# A nanobody against a DUF1659 domain: the helix and its neighbouring strand

The site on this DUF1659 domain-containing protein from Eubacteriales poses a mixed chemical problem. A helix presents greasy side chains among acidic and polar ones, and beside it lie a strand and a loop. A binder has to cover the nonpolar surface without stranding polar groups away from water.

Target: MPVLTNPLNSRLQVKYSVGTDENGNSIIRTKTFSNIKASASNQDLMDVAQQLFSVQKHQVTSIIRVDENELINA

Starting nanobody: QVQLQESGGGLVQAGGSLRLSCAASRSISSLNLMNWYRQPPGMQRELVATISKSGVEIYADSVKGRFTISRDRARNTVYLQMNSLKPEDTGVYYCNALVRNPRTGKIEPYWGQGTQVTVSS

Co-folded model of the target and the binder:
Amino acid sequence: MPVLTNPLNSRLQVKYSVGTDENGNSIIRTKTFSNIKASASNQDLMDVAQQLFSVQKHQVTSIIRVDENELINA
Amino acid sequence: QVQLQESGGGLVQAGGSLRLSCAASRSISSLNLMNWYRQPPGMQRELVATISKSGVEIYADSVKGRFTISRDRARNTVYLQMNSLKPEDTGVYYCNALVRNPRTGKIEPYWGQGTQVTVSS
Repeated sequence: MPVLTNPLNSRLQVKYSVGTDENGNSIIRTKTFSNIKASASNQDLMDVAQQLFSVQKHQVTSIIRVDENELINA
Repeated sequence: QVQLQESGGGLVQAGGSLRLSCAASRSISSLNLMNWYRQPPGMQRELVATISKSGVEIYADSVKGRFTISRDRARNTVYLQMNSLKPEDTGVYYCNALVRNPRTGKIEPYWGQGTQVTVSS
């Protein structure tokens, strides 16, 4: 029997800069959004993150989708 | 130019439920993102829930499993169903829409006036 994947809920992590430390390195914080349905498209998640952060004064440095998959026998 | 009007706030005992409504002055199908925020007494406004144009729902960890965001496109209304309310849920709840301005490409925020929710112990 071939192995199938069963997607579990996803997380969306938005990393953003809040300034620099005493050594000139960027101070990066992460806002995590949990329990996102696996069926959400990458474009939708990118749009949500960009829109939410466009009205905040913080510069977004990366947007990360984290997926988990259960492996099962078909 | 979006006008938003919240309703449904009030005083409720812990463990109770309320449903907040946010009526929009134009079709919610044209809005990019609809959000609920709350401002607890003496604290900063915080995101509670988001629903995207395509139906992606996002919740703050503190309300997950207790609150549900939904929409009714025919009534141009977004709802927040709040169950199992706690005194910590007390605050002013604001409806917020994010709309892309077609002329500039910028995302512009629109806010309602807020509705008070008070959860007594």

All structures here are predicted, and each change in binding reflects a computed assessment of the variant's interface rather than a measurement. Numbering is sequential along each chain, not by an antibody scheme. Every mutation is made in the nanobody, on the best design so far, called the parent.

At the start, nanobody Leu33 in CDR1 rests on target Val48 and Leu52. In CDR2, Ser54 hydrogen-bonds to target Asp44, and Ile58 lies against target Phe33, Ile36 and Val48. CDR3 covers target Gln51 and Val55.

## CDR2 and CDR3 along the helix

When Ser52 to Lys is introduced into CDR2, predicted binding weakens. The serine only grazes target Val48, whereas the lysine lies against it and forms salt bridges with target Asp44 and Asp47. These contacts look attractive and do not explain the loss, though pulling charged groups out of water may cost more than the pairing returns.

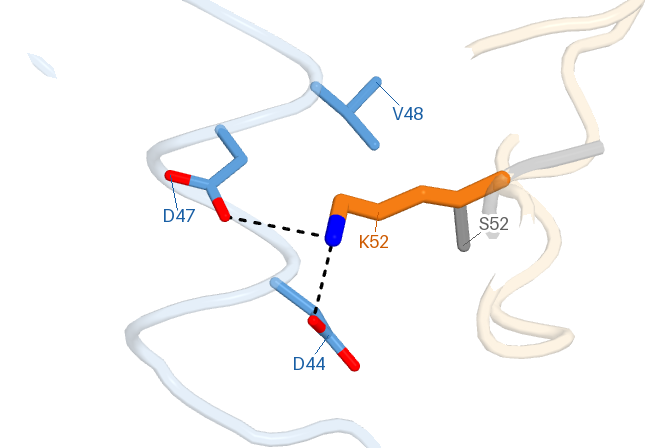
Ser52 to Lys near target Asp44, Asp47 and Val48, with the old side chain gray, the new one orange and target residues blue. Dashes in these pictures mark polar contacts in a single prediction; a bond that most other predictions lack is treated as absent in the text.

For Ser54 to Asn with Ile58 to Leu, both in CDR2, the predicted change in binding is an increase. Asparagine keeps the hydrogen bond to target Asp44, and leucine keeps target Phe33, Ile36 and Val48. The gains lie nearby: nanobody Leu47 reaches target Phe33, nanobody Val56 meets target Val48, and nanobody Tyr59 forms a backbone hydrogen bond with target Ser34. The loop seems better seated, and this double variant becomes the parent.

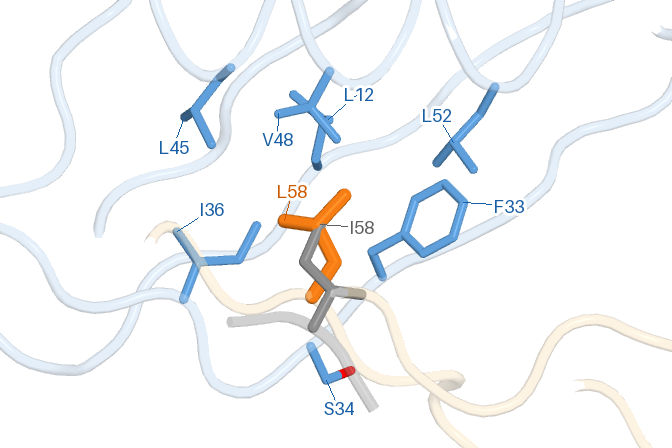
Ile58 to Leu among target Leu12, Phe33, Ser34, Ile36, Leu45, Val48 and Leu52.

Under Ser52 to Lys with Ile107 to Leu in CDR3, modelled binding is much worse. The lysine makes the same salt bridges, while nanobody Val56 loses target Val48. Leu107 keeps target Gln51 but lets go of Val55, which the isoleucine covers in the parent. Either mutation could contribute.

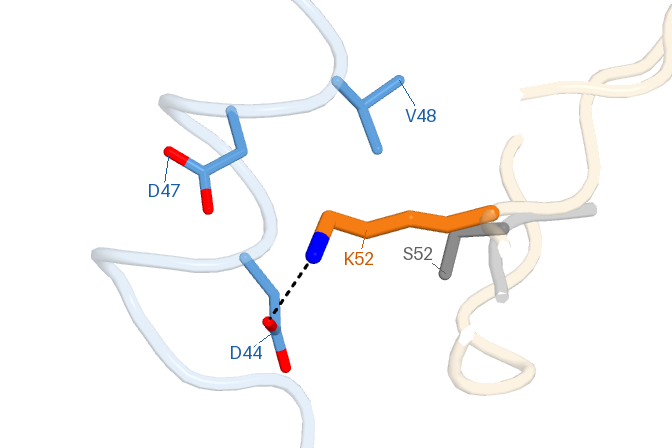
Ser52 to Lys beside target Asp44, Asp47 and Val48.

With Ile107 to Asp alone, the nanobody is predicted to bind more loosely. Aspartate still touches target Gln51 but loses Val55, and nanobody Leu98 slips off Gln51. A short, charged side chain is probably a poor cover for this nonpolar stretch of helix.

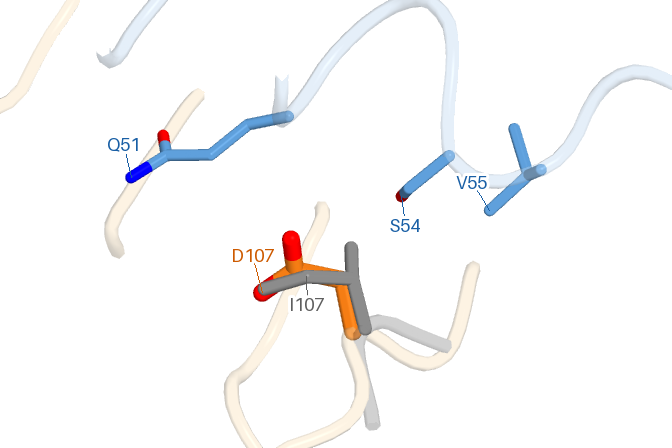
Ile107 to Asp near target Gln51, Ser54 and Val55.

Returning Asn54 to Ser destabilizes the modelled complex. Both residues hydrogen-bond to target Asp44, but with serine the contact between nanobody Val56 and target Val48 disappears, as does the backbone bond to target Ser34. This isolates a contribution from Asn54, whose longer side chain may hold Asp44 at a spacing that suits the rest of CDR2.

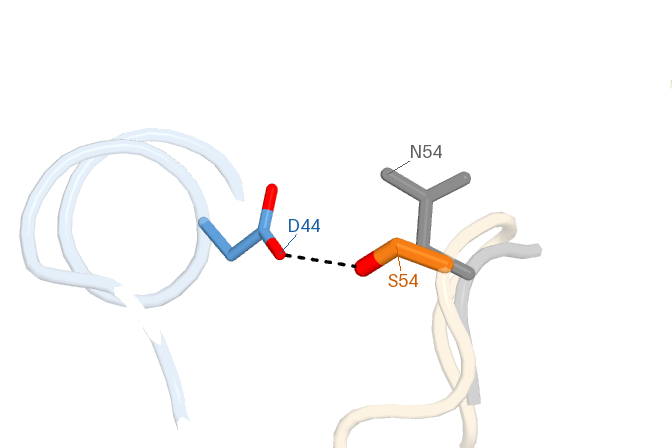
Asn54 to Ser beside target Asp44.

## CDR1 and the helix face

Leu33 to Phe in CDR1, together with Asn54 to His, sends predicted binding far below the parent's. In the parent, Leu33 fits against target Val48, Gln51 and Leu52, and Asn54 holds target Asp44. The variant cannot be placed reliably on the target, so its contacts are unknown. Crowding by either new ring is plausible.

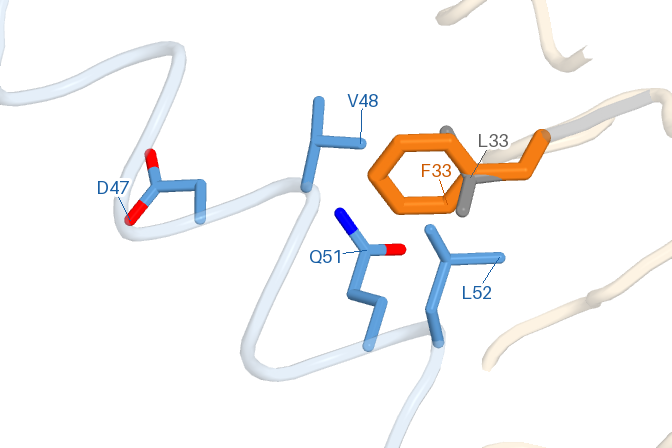
Leu33 to Phe, laid onto the parent's pose, with target Asp47, Val48, Gln51 and Leu52.

When nanobody Asn35 to His in CDR1 is introduced with Ile107 to Asp, predicted binding is greatly weakened. The original residues brush target Leu52 and cover target Gln51 and Val55, respectively. Again no trustworthy arrangement emerges. Asp107 alone costs less, which suggests that the histidine adds to the damage.

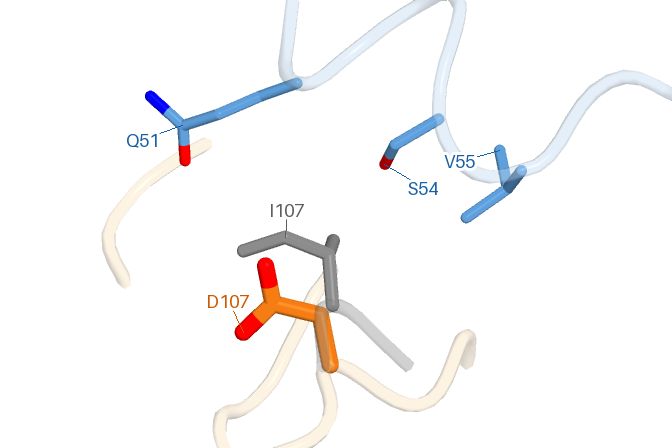
Ile107 to Asp, laid onto the parent's pose, with target Gln51, Ser54 and Val55.

## The groove between helix and strand

For Leu58 to Ile with Lys106 to Asp in CDR3, the computed change in binding is a decrease. Position 106 makes no lasting target contact either way, and isoleucine touches the same target Phe33, Ile36 and Val48. However, the backbone bond to target Ser34 goes, nanobody Leu47 leaves target Leu52, and nanobody Ile107 leaves target Val55. Side-chain shape and the charge reversal cannot be separated here.

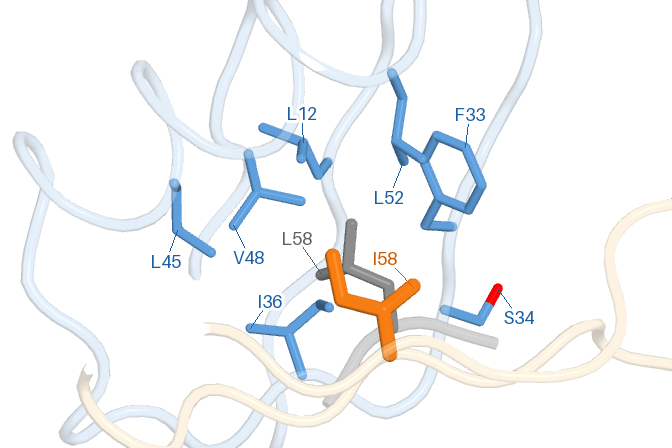
Leu58 to Ile among target Leu12, Phe33, Ser34, Ile36, Leu45, Val48 and Leu52.

Under Leu58 to Val alone, predicted binding is worse. Valine keeps target Phe33 and Ile36 but falls short of Val48, which nanobody Leu33 also loses. A new contact between nanobody Val56 and target Ala40 does not compensate. The groove appears to need a side chain long enough to touch both walls.

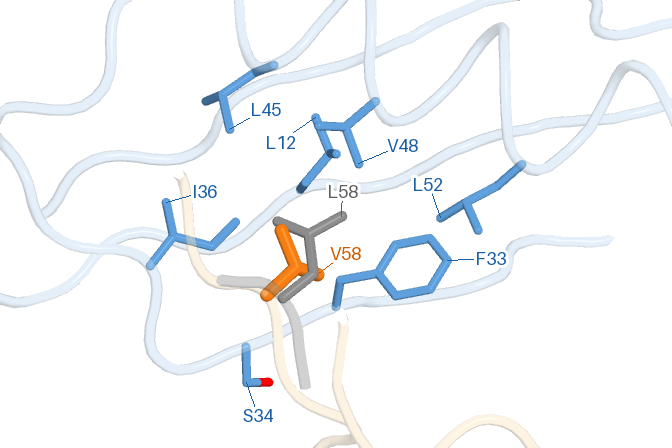
Leu58 to Val with target Leu12, Phe33, Ser34, Ile36, Leu45, Val48 and Leu52.

With Asn32 to Arg in CDR1 and Leu58 to Val together, the nanobody is expected to bind far more loosely, and its position on the target becomes uncertain. In this parent, Asn32 only skims target Gln51. Since Val58 alone is less costly, the long, charged arginine probably compounds the loss from an underfilled groove.

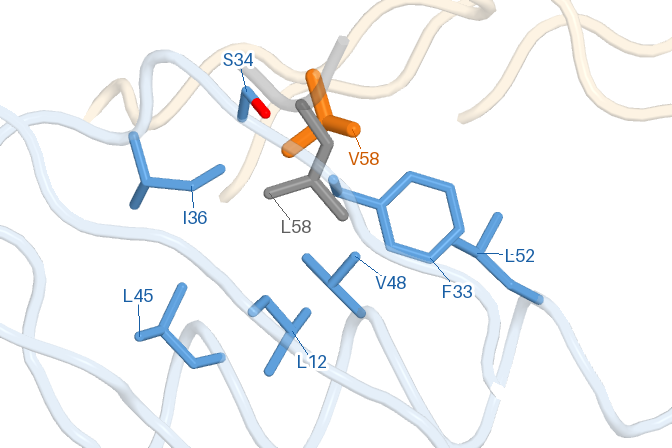
Leu58 to Val, paired with Asn32 to Arg, shown with target Leu12, Phe33, Ser34, Ile36, Leu45, Val48 and Leu52.

## The strand edge

Leu33 to Thr with Tyr59 to Gly in CDR2 destabilizes the predicted complex. Threonine trades the leucine's packing against target Val48, Gln51 and Leu52 for a hydrogen bond to Gln51. Glycine keeps the backbone bond to target Ser34 but has no side chain to lay against target Asn35. Both mutations give up packing, and either may be responsible.

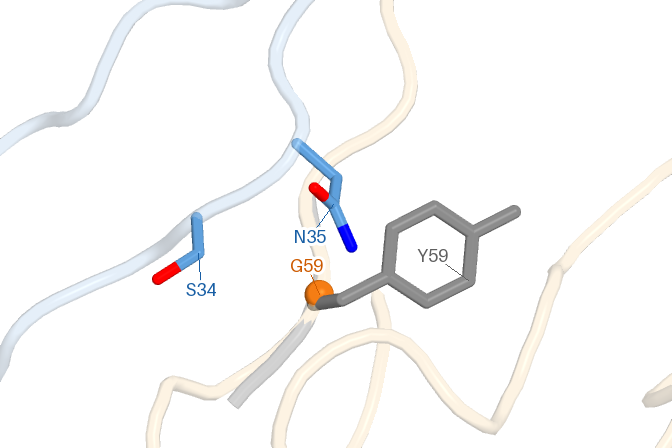
Tyr59 to Gly beside target Ser34 and Asn35.

Tyr59 to Asp puts predicted binding above the parent's. Aspartate keeps the backbone bond to target Ser34 and hydrogen-bonds to target Asn35, which the tyrosine merely leans on. The framework also engages the strand: nanobody Asp61 pairs backbone to backbone with target Thr32, and nanobody Leu47 gains a backbone hydrogen bond with target Lys31. Nanobody Val56 and Lys64 lose contacts, but a short polar side chain seems to let the chains close up along this edge. The mutation is carried forward.

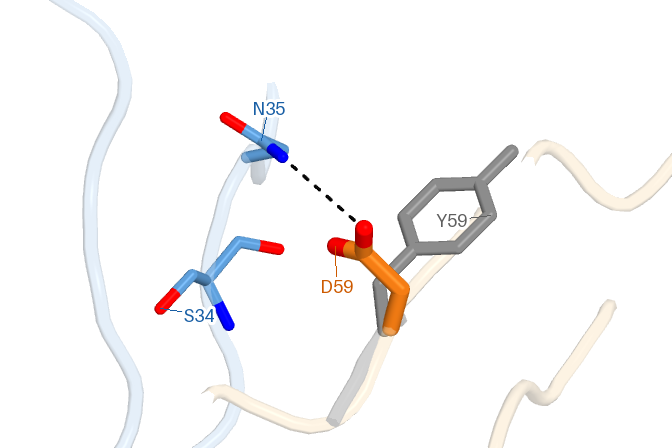
Tyr59 to Asp beside target Ser34 and Asn35.

## The helix around target Val48 and Gln51

When Asn32 to Trp is introduced, predicted binding is sharply weakened. In the current parent, Asn32 hydrogen-bonds to target Gln51, whereas tryptophan only rests against it. Together with the arginine variant, this suggests a position suited to a small polar side chain.

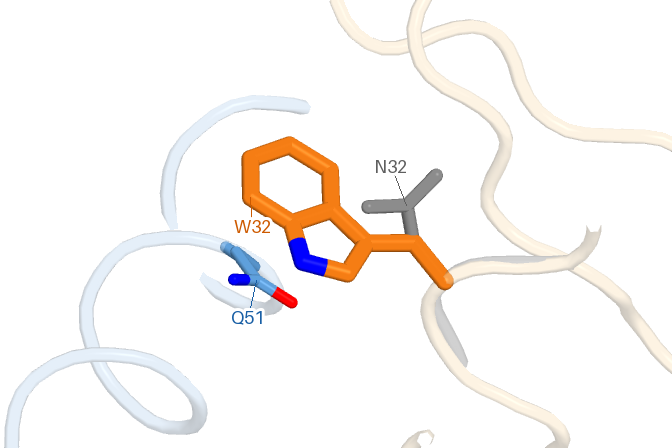
Asn32 to Trp beside target Gln51.

For Leu33 to Ile with Ser52 to Trp, the predicted change in binding is a large decrease. Isoleucine keeps target Val48 but loses Gln51 and Leu52. Tryptophan reaches target Ile36, Leu45 and Val48, far beyond the serine's light touch, and the nanobody shifts. Its Tyr37 and Gln44 find new contacts, but the hydrogen bonds to target Gln51, Lys31 and Asp44 break. The ring may be accommodated only by unseating the rest of the interface.

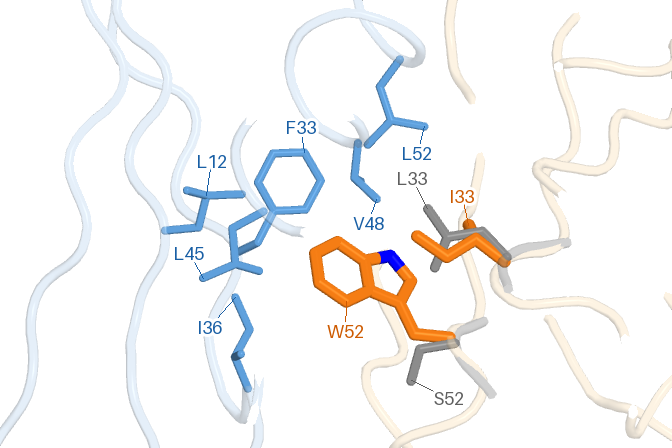
Ser52 to Trp and Leu33 to Ile, with the parent laid onto the new pose, near target Leu12, Phe33, Ile36, Leu45, Val48 and Leu52.

Under Ser52 to Gly with Leu98 to Tyr in CDR3, modelled binding is far worse. Glycine, like serine, hardly meets target Val48, and tyrosine touches the same target Gln51, Leu52 and Val55 as leucine. Nanobody Ile107 does lose target Val55, perhaps displaced by the ring, but the contacts leave the size of the drop unexplained.

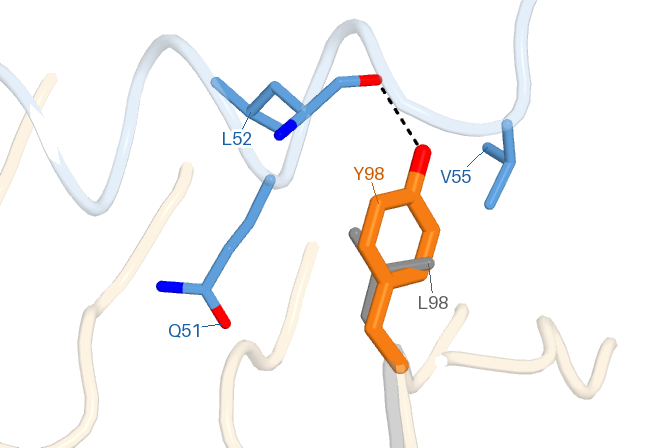
Leu98 to Tyr against target Gln51, Leu52 and Val55.

## The groove and its margins

With Met34 to Ile in CDR1 and Leu58 to Met, the nanobody is predicted to bind more tightly. Position 34 has no persistent target contact before or after. Methionine keeps target Phe33, Ile36 and Val48 and extends to Leu12. Its long, flexible chain plausibly fills the groove more fully, although an indirect effect of Ile34 cannot be excluded. Both mutations pass into the parent.

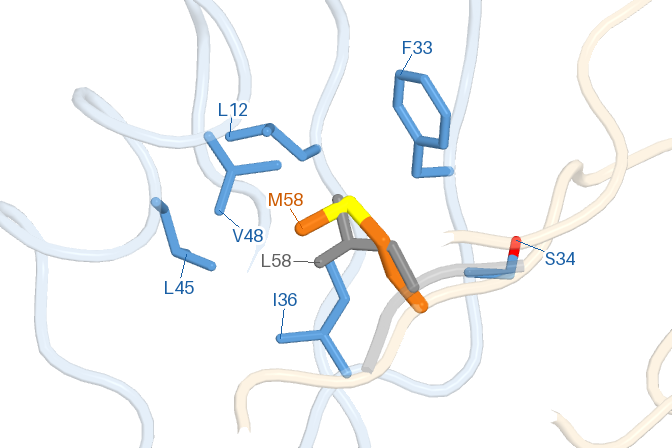
Leu58 to Met among target Leu12, Phe33, Ser34, Ile36, Leu45 and Val48.

Thr104 to Pro with Pro109 to Gly, both in CDR3, destabilizes the computed complex. Position 104 stays clear of the target, while glycine gives up the proline's contact with target Val55. That lost cover may matter, but moving a proline can also alter the loop's shape and stiffness.

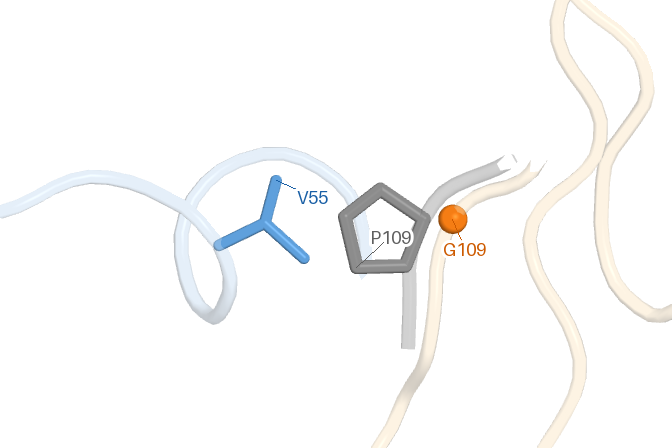
Pro109 to Gly near target Val55.

Asp59 to His with Leu98 to Gln leaves predicted binding far below the parent's. Histidine keeps the backbone bond to target Ser34 but loses target Asn35. Glutamine retains target Val55 while releasing Gln51 and Leu52. Nanobody Asn32 also loses its bond to target Gln51, and Pro109 leaves target Val55. Despite some new packing elsewhere, both the strand edge and the helix appear less well held.

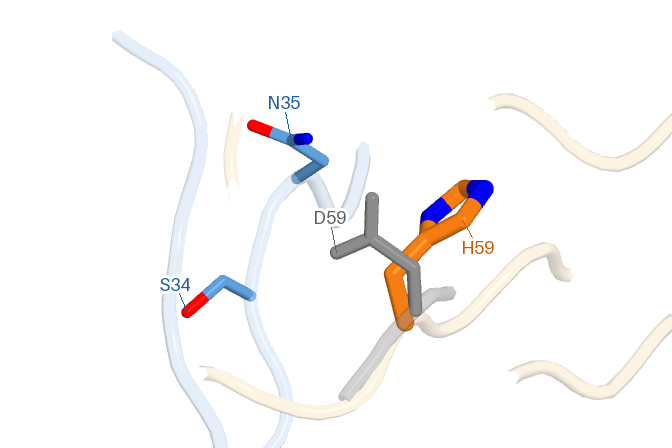
Asp59 to His beside target Ser34 and Asn35.

## What this target wants from a binder

The best design carries Met34 to Ile, Ser54 to Asn, Ile58 to Met and Tyr59 to Asp. It is predicted to bind much better than the starting nanobody, with a confidently modelled interface.

Final nanobody: QVQLQESGGGLVQAGGSLRLSCAASRSISSLNLINWYRQPPGMQRELVATISKNGVEMDADSVKGRFTISRDRARNTVYLQMNSLKPEDTGVYYCNALVRNPRTGKIEPYWGQGTQVTVSS

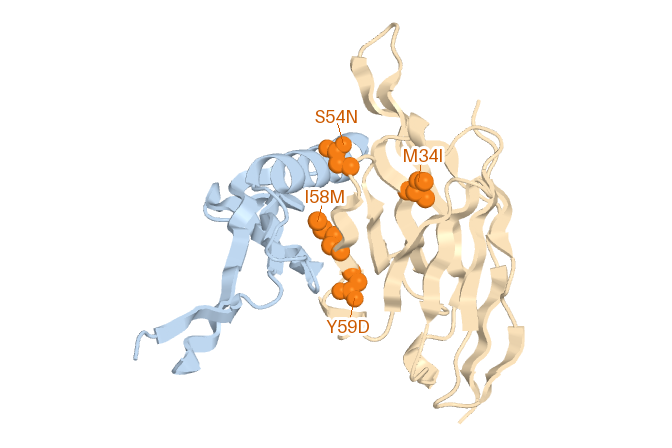
The final complex, with the target pale blue, the nanobody pale orange and side chains that differ from the start as orange spheres.

The predictions favor an aliphatic centre with compact polar residues around it. Nanobody position 58 does best with a long nonpolar side chain, leucine or methionine, in the groove lined by target Leu12, Phe33, Ile36 and Val48. Nanobody Leu33, Leu98, Ile107 and Pro109 cover the helix from target Val48 to Val55 and are worth keeping, though only position 107 is tested alone.

Around that centre, the predictions favor nanobody Asn54 for target Asp44, nanobody Asn32 for target Gln51, and nanobody Asp59 for target Asn35. Backbone hydrogen bonds from nanobody Leu47, Asp59 and Asp61 hold the target's strand.

They disfavor bulk at nanobody position 32, a short side chain at 58 and an aspartate at 107. Every variant that replaces nanobody Ser52 also fares worse, even when it adds salt bridges. New contacts at this site are best judged by whether the helix packing and strand pairing survive alongside them.